User: The target is phosphohistidine phosphatase from Aureimonas, possibly a single domain of it.

Target sequence: MTTHLHLLRHAHSSWAEPGQRDHQRPLDERGRREATRLAGELAARPRAVDRVVCSTATRAVETFDLIRPALPNGFTVEWSDALYAEGVDAYFSALRSAPGSVLLVGHNPTLEELVDSLAPTVESSLQDGIGTANWLTLHHEPVGDDEGAWRLSEIWRP

Starting minibinder: SRPFYRRWARRLRRRIERNGGVDPEVIDDVKQFMRFRGYSARDIAAIDNKDDVYEFLNYLERRRQ

Structure prediction before any mutation:
Amino acid sequence: MTTHLHLLRHAHSSWAEPGQRDHQRPLDERGRREATRLAGELAARPRAVDRVVCSTATRAVETFDLIRPALPNGFTVEWSDALYAEGVDAYFSALRSAPGSVLLVGHNPTLEELVDSLAPTVESSLQDGIGTANWLTLHHEPVGDDEGAWRLSEIWRP
Amino acid sequence: SRPFYRRWARRLRRRIERNGGVDPEVIDDVKQFMRFRGYSARDIAAIDNKDDVYEFLNYLERRRQ
Repeated sequence: MTTHLHLLRHAHSSWAEPGQRDHQRPLDERGRREATRLAGELAARPRAVDRVVCSTATRAVETFDLIRPALPNGFTVEWSDALYAEGVDAYFSALRSAPGSVLLVGHNPTLEELVDSLAPTVESSLQDGIGTANWLTLHHEPVGDDEGAWRLSEIWRP
Repeated sequence: SRPFYRRWARRLRRRIERNGGVDPEVIDDVKQFMRFRGYSARDIAAIDNKDDVYEFLNYLERRRQ
């Protein structure tokens, strides 16, 4: 079972060009600065990551590429159209597999819906939602003999 | 889920208040919400300014489902 879940909303992107497909919309300069600041934070205070599932949208791929050098070695990467095109069930499927720490790089509003579903008691911490390049960590805590609960342990914002 | 829609709308209002207005990022967030919830491209394209955003948020917060 996954014990730590990291969530990253892709960094800022703009509607740069007429006719540009949404899936291909790249980071803008603000987004590149946001992701660079996050990379600095991850380098200064490393987080364990065993597996990455990243949306195939260009803005998500570019965000991940900018932070990737600051992650510890030894993780796997899966590129997922489902995190771009499908609802919150795609995110649940991505987090369910192997034990350890997983990073999901994805999109709102579905990331907010996932957090609300996993950790409904964290509302006061998430009152302002998840902004671009925000990094969240949730951890799974056992509760009695039963399934455990997810608790939001970190929100980092650029 | 309808409770999530209302919660999402309230969160977005708080961001608008904190940021001092509706900017392109807010419009983008509304459009992405609408896309993931299956609104038509025509409805999504109709969100263009502050009044459109508030009208949509009012709609989400008032709906009983």

Model: All structures and outcomes here are computed predictions of the binding interface, not measurements.

User: What happens with p.Arg18Met and p.Glu25Ser in the binder?

Model: Arg18, in the first helix, grazes target Asp128, while Glu25, in the second, rests against target His12. Predicted affinity is lower, so the starting design remains the incumbent. The mutant has no reliable modelled placement, and either lost charge could be responsible.

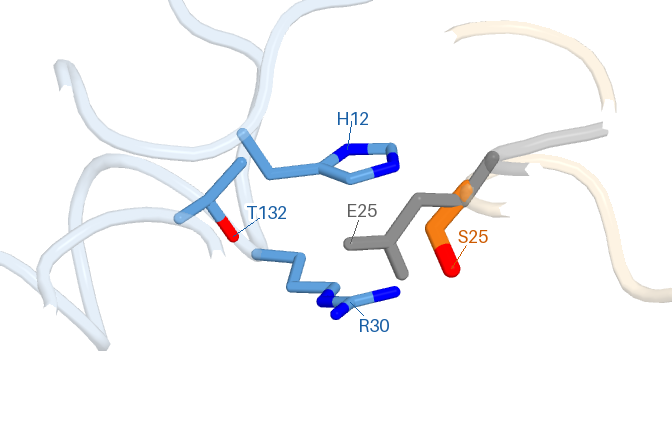
Binder p.Glu25Ser near target His12, Arg30 and Thr132, with the old side chain gray, the new one orange and target residues blue. In every panel, a dashed line is a polar contact in that particular model; only those that persist from model to model count as bonds in the text.

User: And p.Trp8Asp with p.Asp28Met?

Model: Trp8, in the first helix, lies against target Pro109, and Asp28, in the second, forms a salt bridge with target Arg25. The pair is predicted to be severely damaging and is dropped. No dependable complex emerges, but a carboxylate is plausibly a poor substitute for an aromatic ring against proline.

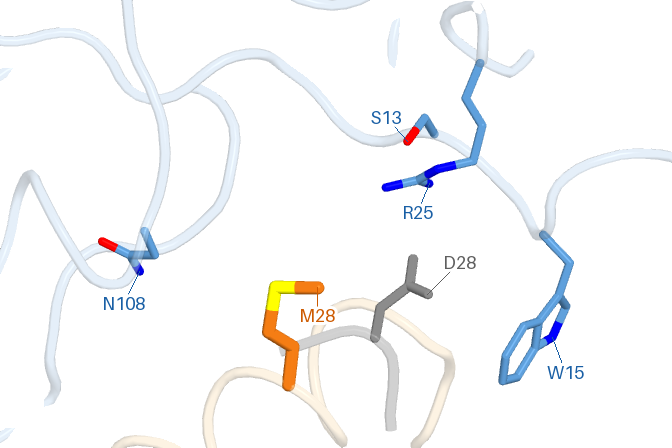
Binder p.Asp28Met with target Ser13, Trp15, Arg25 and Asn108.

User: What about p.Arg14Asn and p.Glu25Asp?

Model: Arg14, in the first helix, leans on target Gln127 and hydrogen-bonds to its backbone; Glu25 touches target His12. Predicted affinity is higher, and this mutant becomes the incumbent. Asn14 has no lasting contact, while Asp25 forms a salt bridge with target Arg30. The shorter acid may fit this basic patch better, though neither replacement is tested alone.

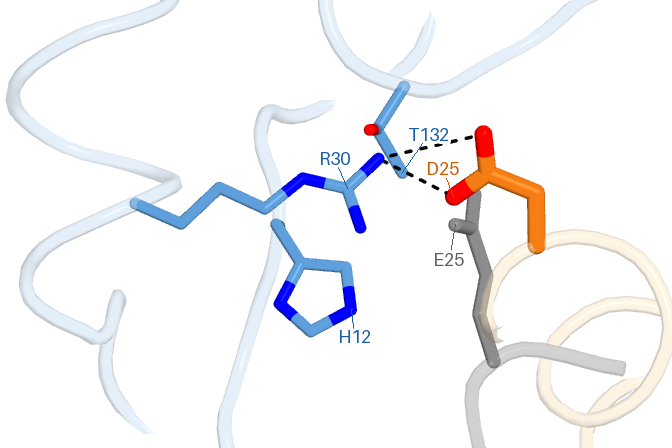
Binder p.Glu25Asp beside target His12, Arg30 and Thr132.

User: How do p.Arg7His and p.Asp25Asn fare?

Model: Both positions hold salt bridges, Arg7 in the first helix with target Asp116, and Asp25 with target Arg30. The replacements are predicted to weaken binding greatly, so the incumbent stays. The mutant's position is uncertain. Histidine is short and mostly uncharged, and asparagine is neutral, so both bridges are probably lost.

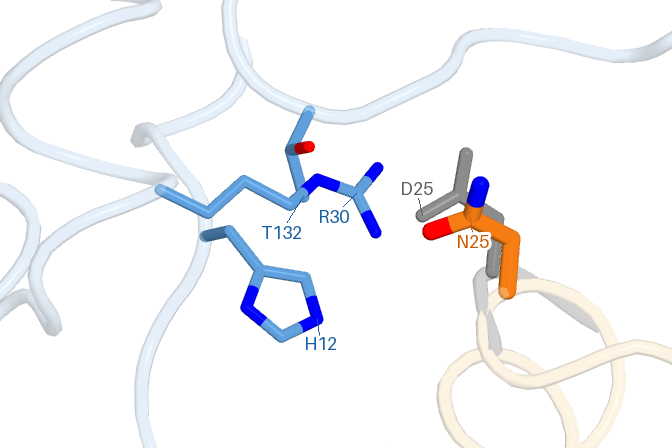
Binder p.Asp25Asn, overlaid on the earlier pose, with target His12, Arg30 and Thr132.

User: What do p.Arg7Lys and p.Arg18Glu do?

Model: Arg7 pairs with target Asp116, and Arg18 now pairs with target Asp128. Predicted affinity is about the same, and the incumbent is kept. Lys7 preserves the bridge and touches target Glu123, suggesting that either long, basic side chain can serve. Glu18 puts a negative charge near Asp128 with no evident net cost, so that bridge seems dispensable.

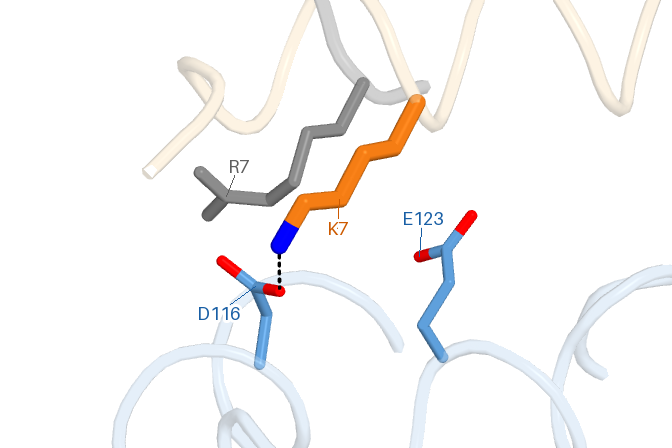
Binder p.Arg7Lys with target Asp116 and Glu123.

User: And p.Arg18Asn together with p.Arg35Leu?

Model: Arg18 forms its bridge with target Asp128, and Arg35, in the second helix, forms one with target Asp22. The pair is predicted to be tolerated, with no real gain, and is not adopted. Asn18 only brushes Asp128, Leu35 still rests on Asp22, and binder Gln32 gains a hydrogen bond to target Arg25. Neither salt bridge appears essential.

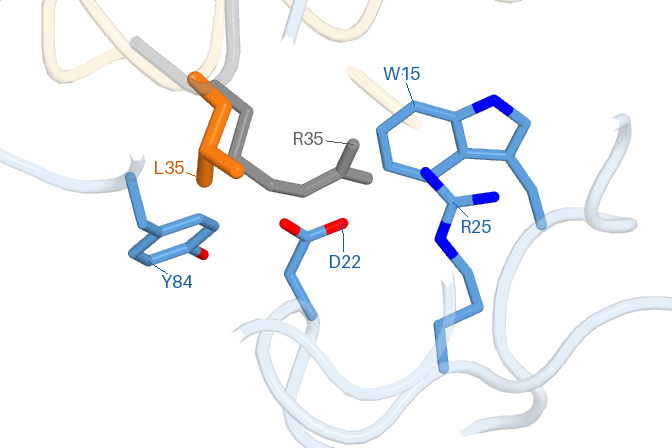
Binder p.Arg35Leu among target Trp15, Asp22, Arg25 and Tyr84.

User: What comes of p.Phe33Trp and p.Arg42Ala?

Model: Phe33, in the second helix, sits against target Pro109, while Arg42, in the third, has no steady partner on the target. The incumbent stays, as predicted affinity hardly moves. Trp33 keeps the proline contact, Ala42 remains uninvolved, and binder Arg11 settles against target Leu126, Gln127 and Asp128. There seems to be room for a larger ring at position 33, but no clear reward.

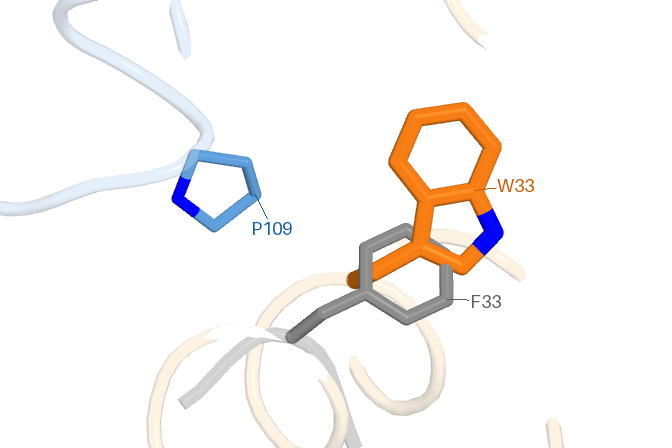
Binder p.Phe33Trp beside target Pro109.

User: How about p.Phe4Leu and p.Arg11Met?

Model: Both lie in the first helix. Phe4 covers target Pro109, Glu112, Glu113 and Asp116, and Arg11 forms salt bridges with Glu112 and Asp116. Predicted affinity is far lower, and the mutant is discarded. It finds no convincing placement. Leucine offers less surface and methionine cannot pair with acids, so either could explain the loss.

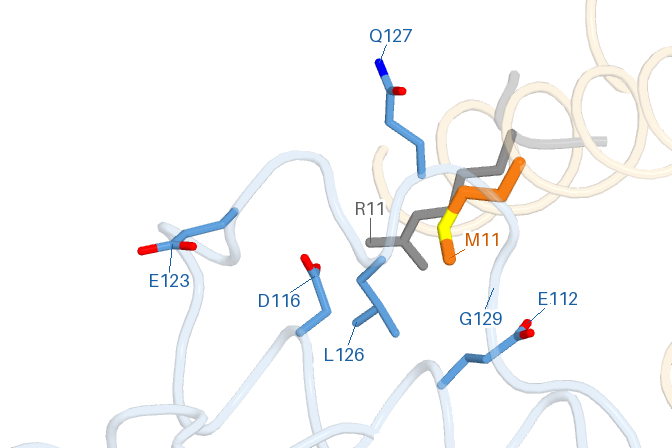
Binder p.Arg11Met with target Glu112, Asp116, Glu123, Leu126, Gln127 and Gly129.

User: What is the effect of p.Pro24Ile and p.Gln32Leu?

Model: In the second helix, Pro24 skims target His12 and Arg30, and Gln32 hydrogen-bonds to target Arg59. The pair is predicted to weaken binding and is set aside. Ile24 only grazes target His12 and Ser14, and Leu32 does likewise with target Asn108 and Pro109. Leucine gives up a hydrogen bond for little packing, and losing proline may also alter the start of the helix.

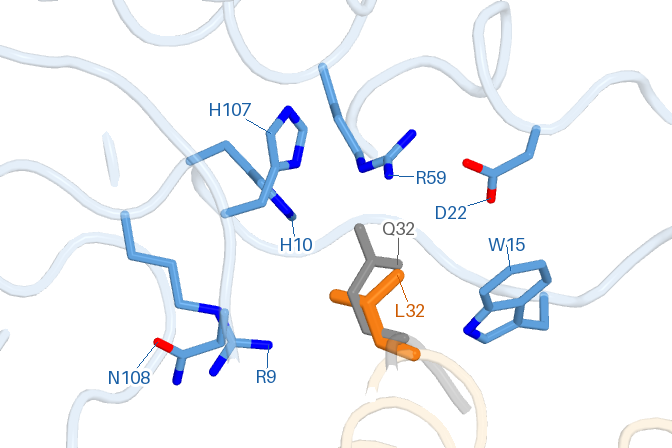
Binder p.Gln32Leu near target Arg9, His10, Arg59, Asn108 and their neighbours.

User: And p.Arg11Pro with p.Arg18Ser?

Model: Arg11 bridges to target Glu112 and Asp116, and Arg18 to target Asp128. These replacements are predicted to be highly damaging, leaving the incumbent in place. No trustworthy bound arrangement is found. Since position 18 has already tolerated losing its charge, suspicion falls on Pro11, which removes the charge facing the acids and probably disrupts the helix.

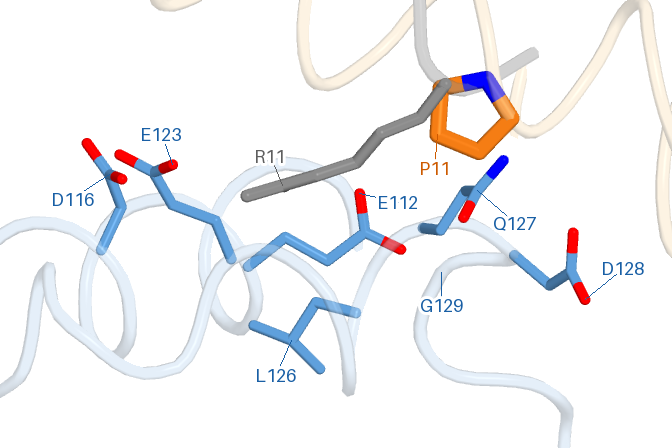
Binder p.Arg11Pro with target Glu112, Asp116, Glu123 and Leu126 through Gly129.

User: What happens with p.Trp8Gln and p.Phe33Tyr?

Model: Trp8 and Phe33 meet target Pro109 from different helices. Predicted affinity falls, so neither replacement is kept. The model cannot place this mutant with confidence. Glutamine, like aspartate earlier, takes the ring away from position 8, though the hydroxyl of Tyr33 could also be unwelcome at this nonpolar contact.

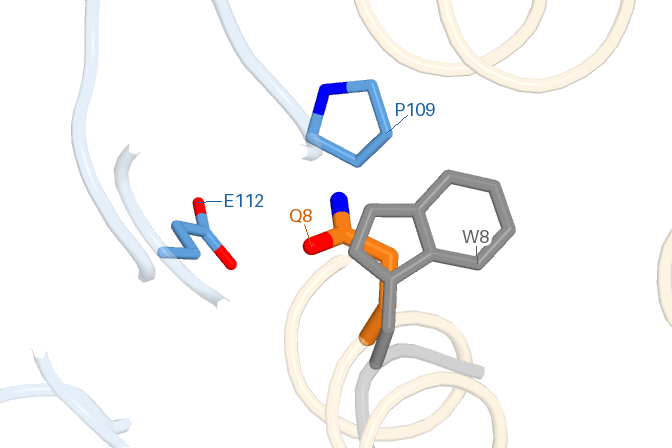
Binder p.Trp8Gln beside target Pro109 and Glu112.

User: How do p.Trp8Phe and p.Asp28Glu turn out?

Model: Trp8 rests on target Pro109, and in the incumbent Asp28 pairs with target Arg9. The mutant is predicted to strengthen binding greatly and takes over as incumbent. The binder shifts, with Phe8 still against Pro109 and Glu28 bridging to target Arg25, although close to the like charge of target Asp22. Binder Arg11 gains contact with target Leu126, Gln127 and Asp128, while binder Phe4 leaves target Asp116. A smaller ring may let the helices seat better, but the longer acid could contribute too.

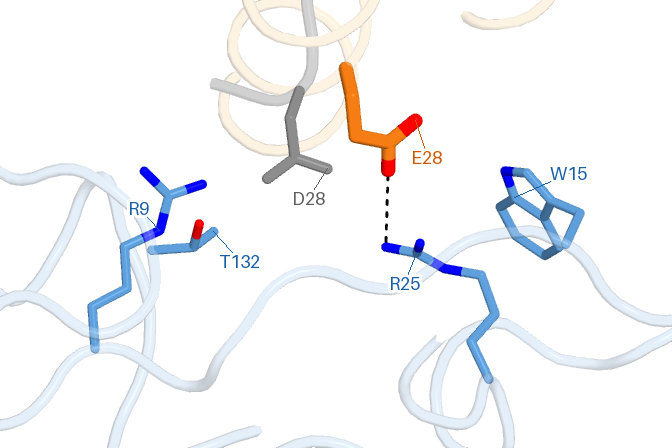
Binder p.Asp28Glu with target Arg9, Trp15, Arg25 and Thr132.

User: What about p.Asp25Val and p.Glu55Ala?

Model: Asp25 hydrogen-bonds to target His12 and pairs with target Arg30; Glu55, in the fourth helix, has no consistent target contact. Predicted affinity is lower, and the incumbent stands. Val25 touches target Thr132 but replaces neither polar interaction, and Ala55 stays uninvolved. Binder Arg37 also loses its bridge to target Glu113. Together with the serine and asparagine mutants, this suggests that position 25 needs an acid.

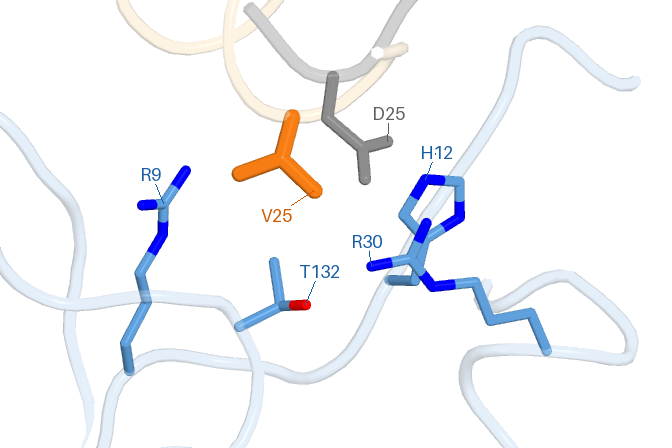
Binder p.Asp25Val with target Arg9, His12, Arg30 and Thr132.

User: And p.Phe33Trp combined with p.Phe36Ile?

Model: Both phenylalanines, in the second helix, lie against target Pro109. The combination is predicted to be damaging and is not retained. Trp33 holds that contact, whereas Ile36 touches target Glu86 instead. Because Trp33 was tolerated in an earlier background, the likelier cause is trading the broad ring at position 36 for a smaller, branched side chain.

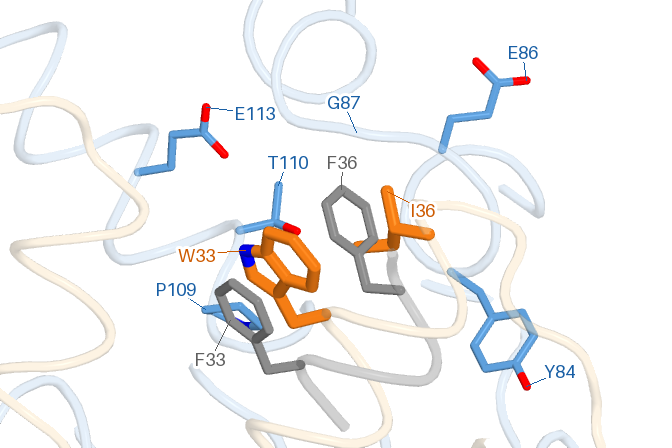
Binder p.Phe36Ile and p.Phe33Trp with target Tyr84, Glu86, Gly87, Pro109, Thr110 and Glu113.

User: What do p.Arg18Lys and p.Glu28Ala do?

Model: Arg18 leans on and pairs with target Asp128. Glu28 bridges to target Arg25 but sits near target Asp22. The pair is predicted to be advantageous, making this the new incumbent. The binder shifts again, Lys18 keeps the bridge, and Ala28 only brushes target Asp22, Arg25 and Arg59. Binder Asn14 gains a hydrogen bond to Asp128 and binder Arg15 a bridge to target Glu112, while binder Arg11 loses some packing. Relieving repulsion from Asp22 may help, though the effect of Lys18 cannot be separated out.

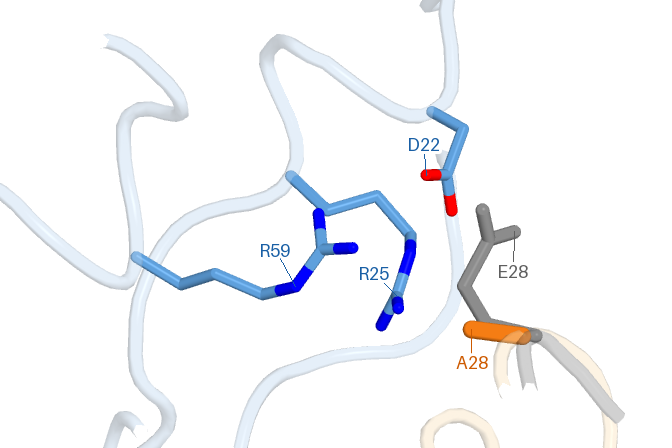
Binder p.Glu28Ala, with the earlier binder overlaid on the mutant's pose, beside target Asp22, Arg25 and Arg59.

User: How does p.Ala28Glu fare with p.Phe36Ile?

Model: Ala28 lightly touches target Asp22, Arg25 and Arg59, and Phe36 now lies along target Ala85, Glu86 and Gly87. The replacements are predicted to weaken binding, so the incumbent holds. Glu28 hydrogen-bonds to target His10 and bridges to Arg25 and Arg59, but Ile36 merely grazes target Glu86, Gly87 and Thr110, and binder Asn14 loses its hydrogen bond to target Asp128. The added bridges apparently fail to make up for the lost contacts, and Ile36 is again a suspect.

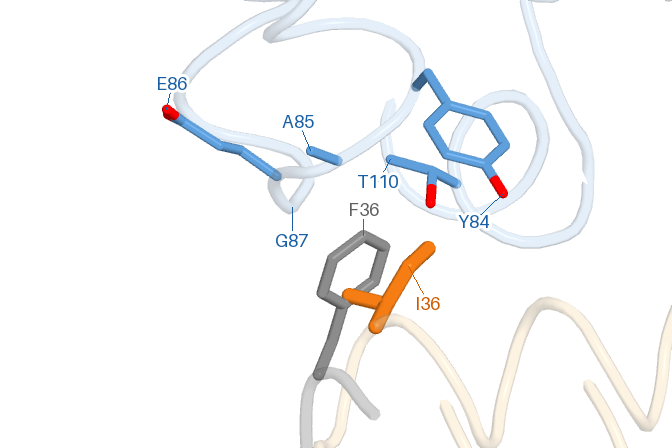
Binder p.Phe36Ile with target Tyr84, Ala85, Glu86, Gly87 and Thr110.

User: Which design is best overall?

Model: It is the incumbent, which differs from the start by p.Trp8Phe, p.Arg14Asn, p.Arg18Lys, p.Glu25Asp and p.Asp28Ala. Its interface is confidently modelled, and its predicted affinity is far higher than the starting design's.

Final sequence: SRPFYRRFARRLRNRIEKNGGVDPDVIADVKQFMRFRGYSARDIAAIDNKDDVYEFLNYLERRRQ

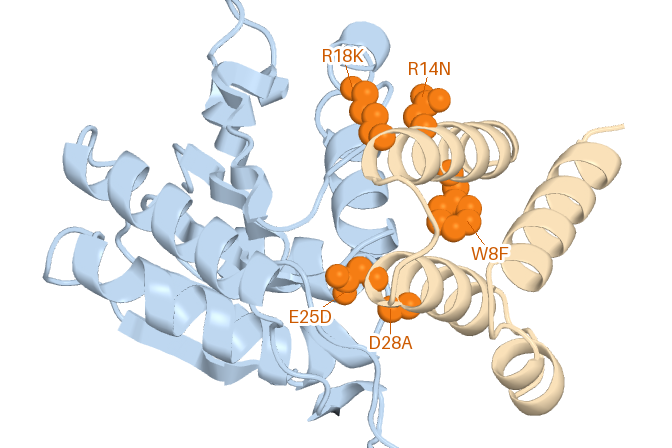
The final complex, with the target pale blue, the binder pale orange and side chains that differ from the start as orange spheres.

User: What does this target want from a binder?

Model: The predictions favor an aromatic core flanked by complementary charges, although paired replacements make each position's role an inference. Binder Phe4, Phe8 and Phe33 gather around target Pro109, with Phe36 along target Ala85 to Gly87. Phenylalanine suits all these positions, and tryptophan is tolerated at 33.

On the first helix, the predictions favor long, basic side chains facing target Glu112, Asp116 and Glu123: arginine at 11, and arginine or lysine at 7. Binder Asn14 and Lys18 engage target Asp128, though position 18 is permissive. On the second helix, they favor aspartate at 25, among target His12, Arg25 and Arg30, and a hydrogen-bonding residue such as glutamine at 32. Binder Asp29 and Arg37 add bridges to target Arg9 and Glu113 but are never varied. Alanine suffices at 28, where a salt bridge appears unnecessary.

The predictions argue against polar side chains at 8, removing the rings at 4 or 36, neutralizing positions 7, 11 or 25, and placing proline within the first helix.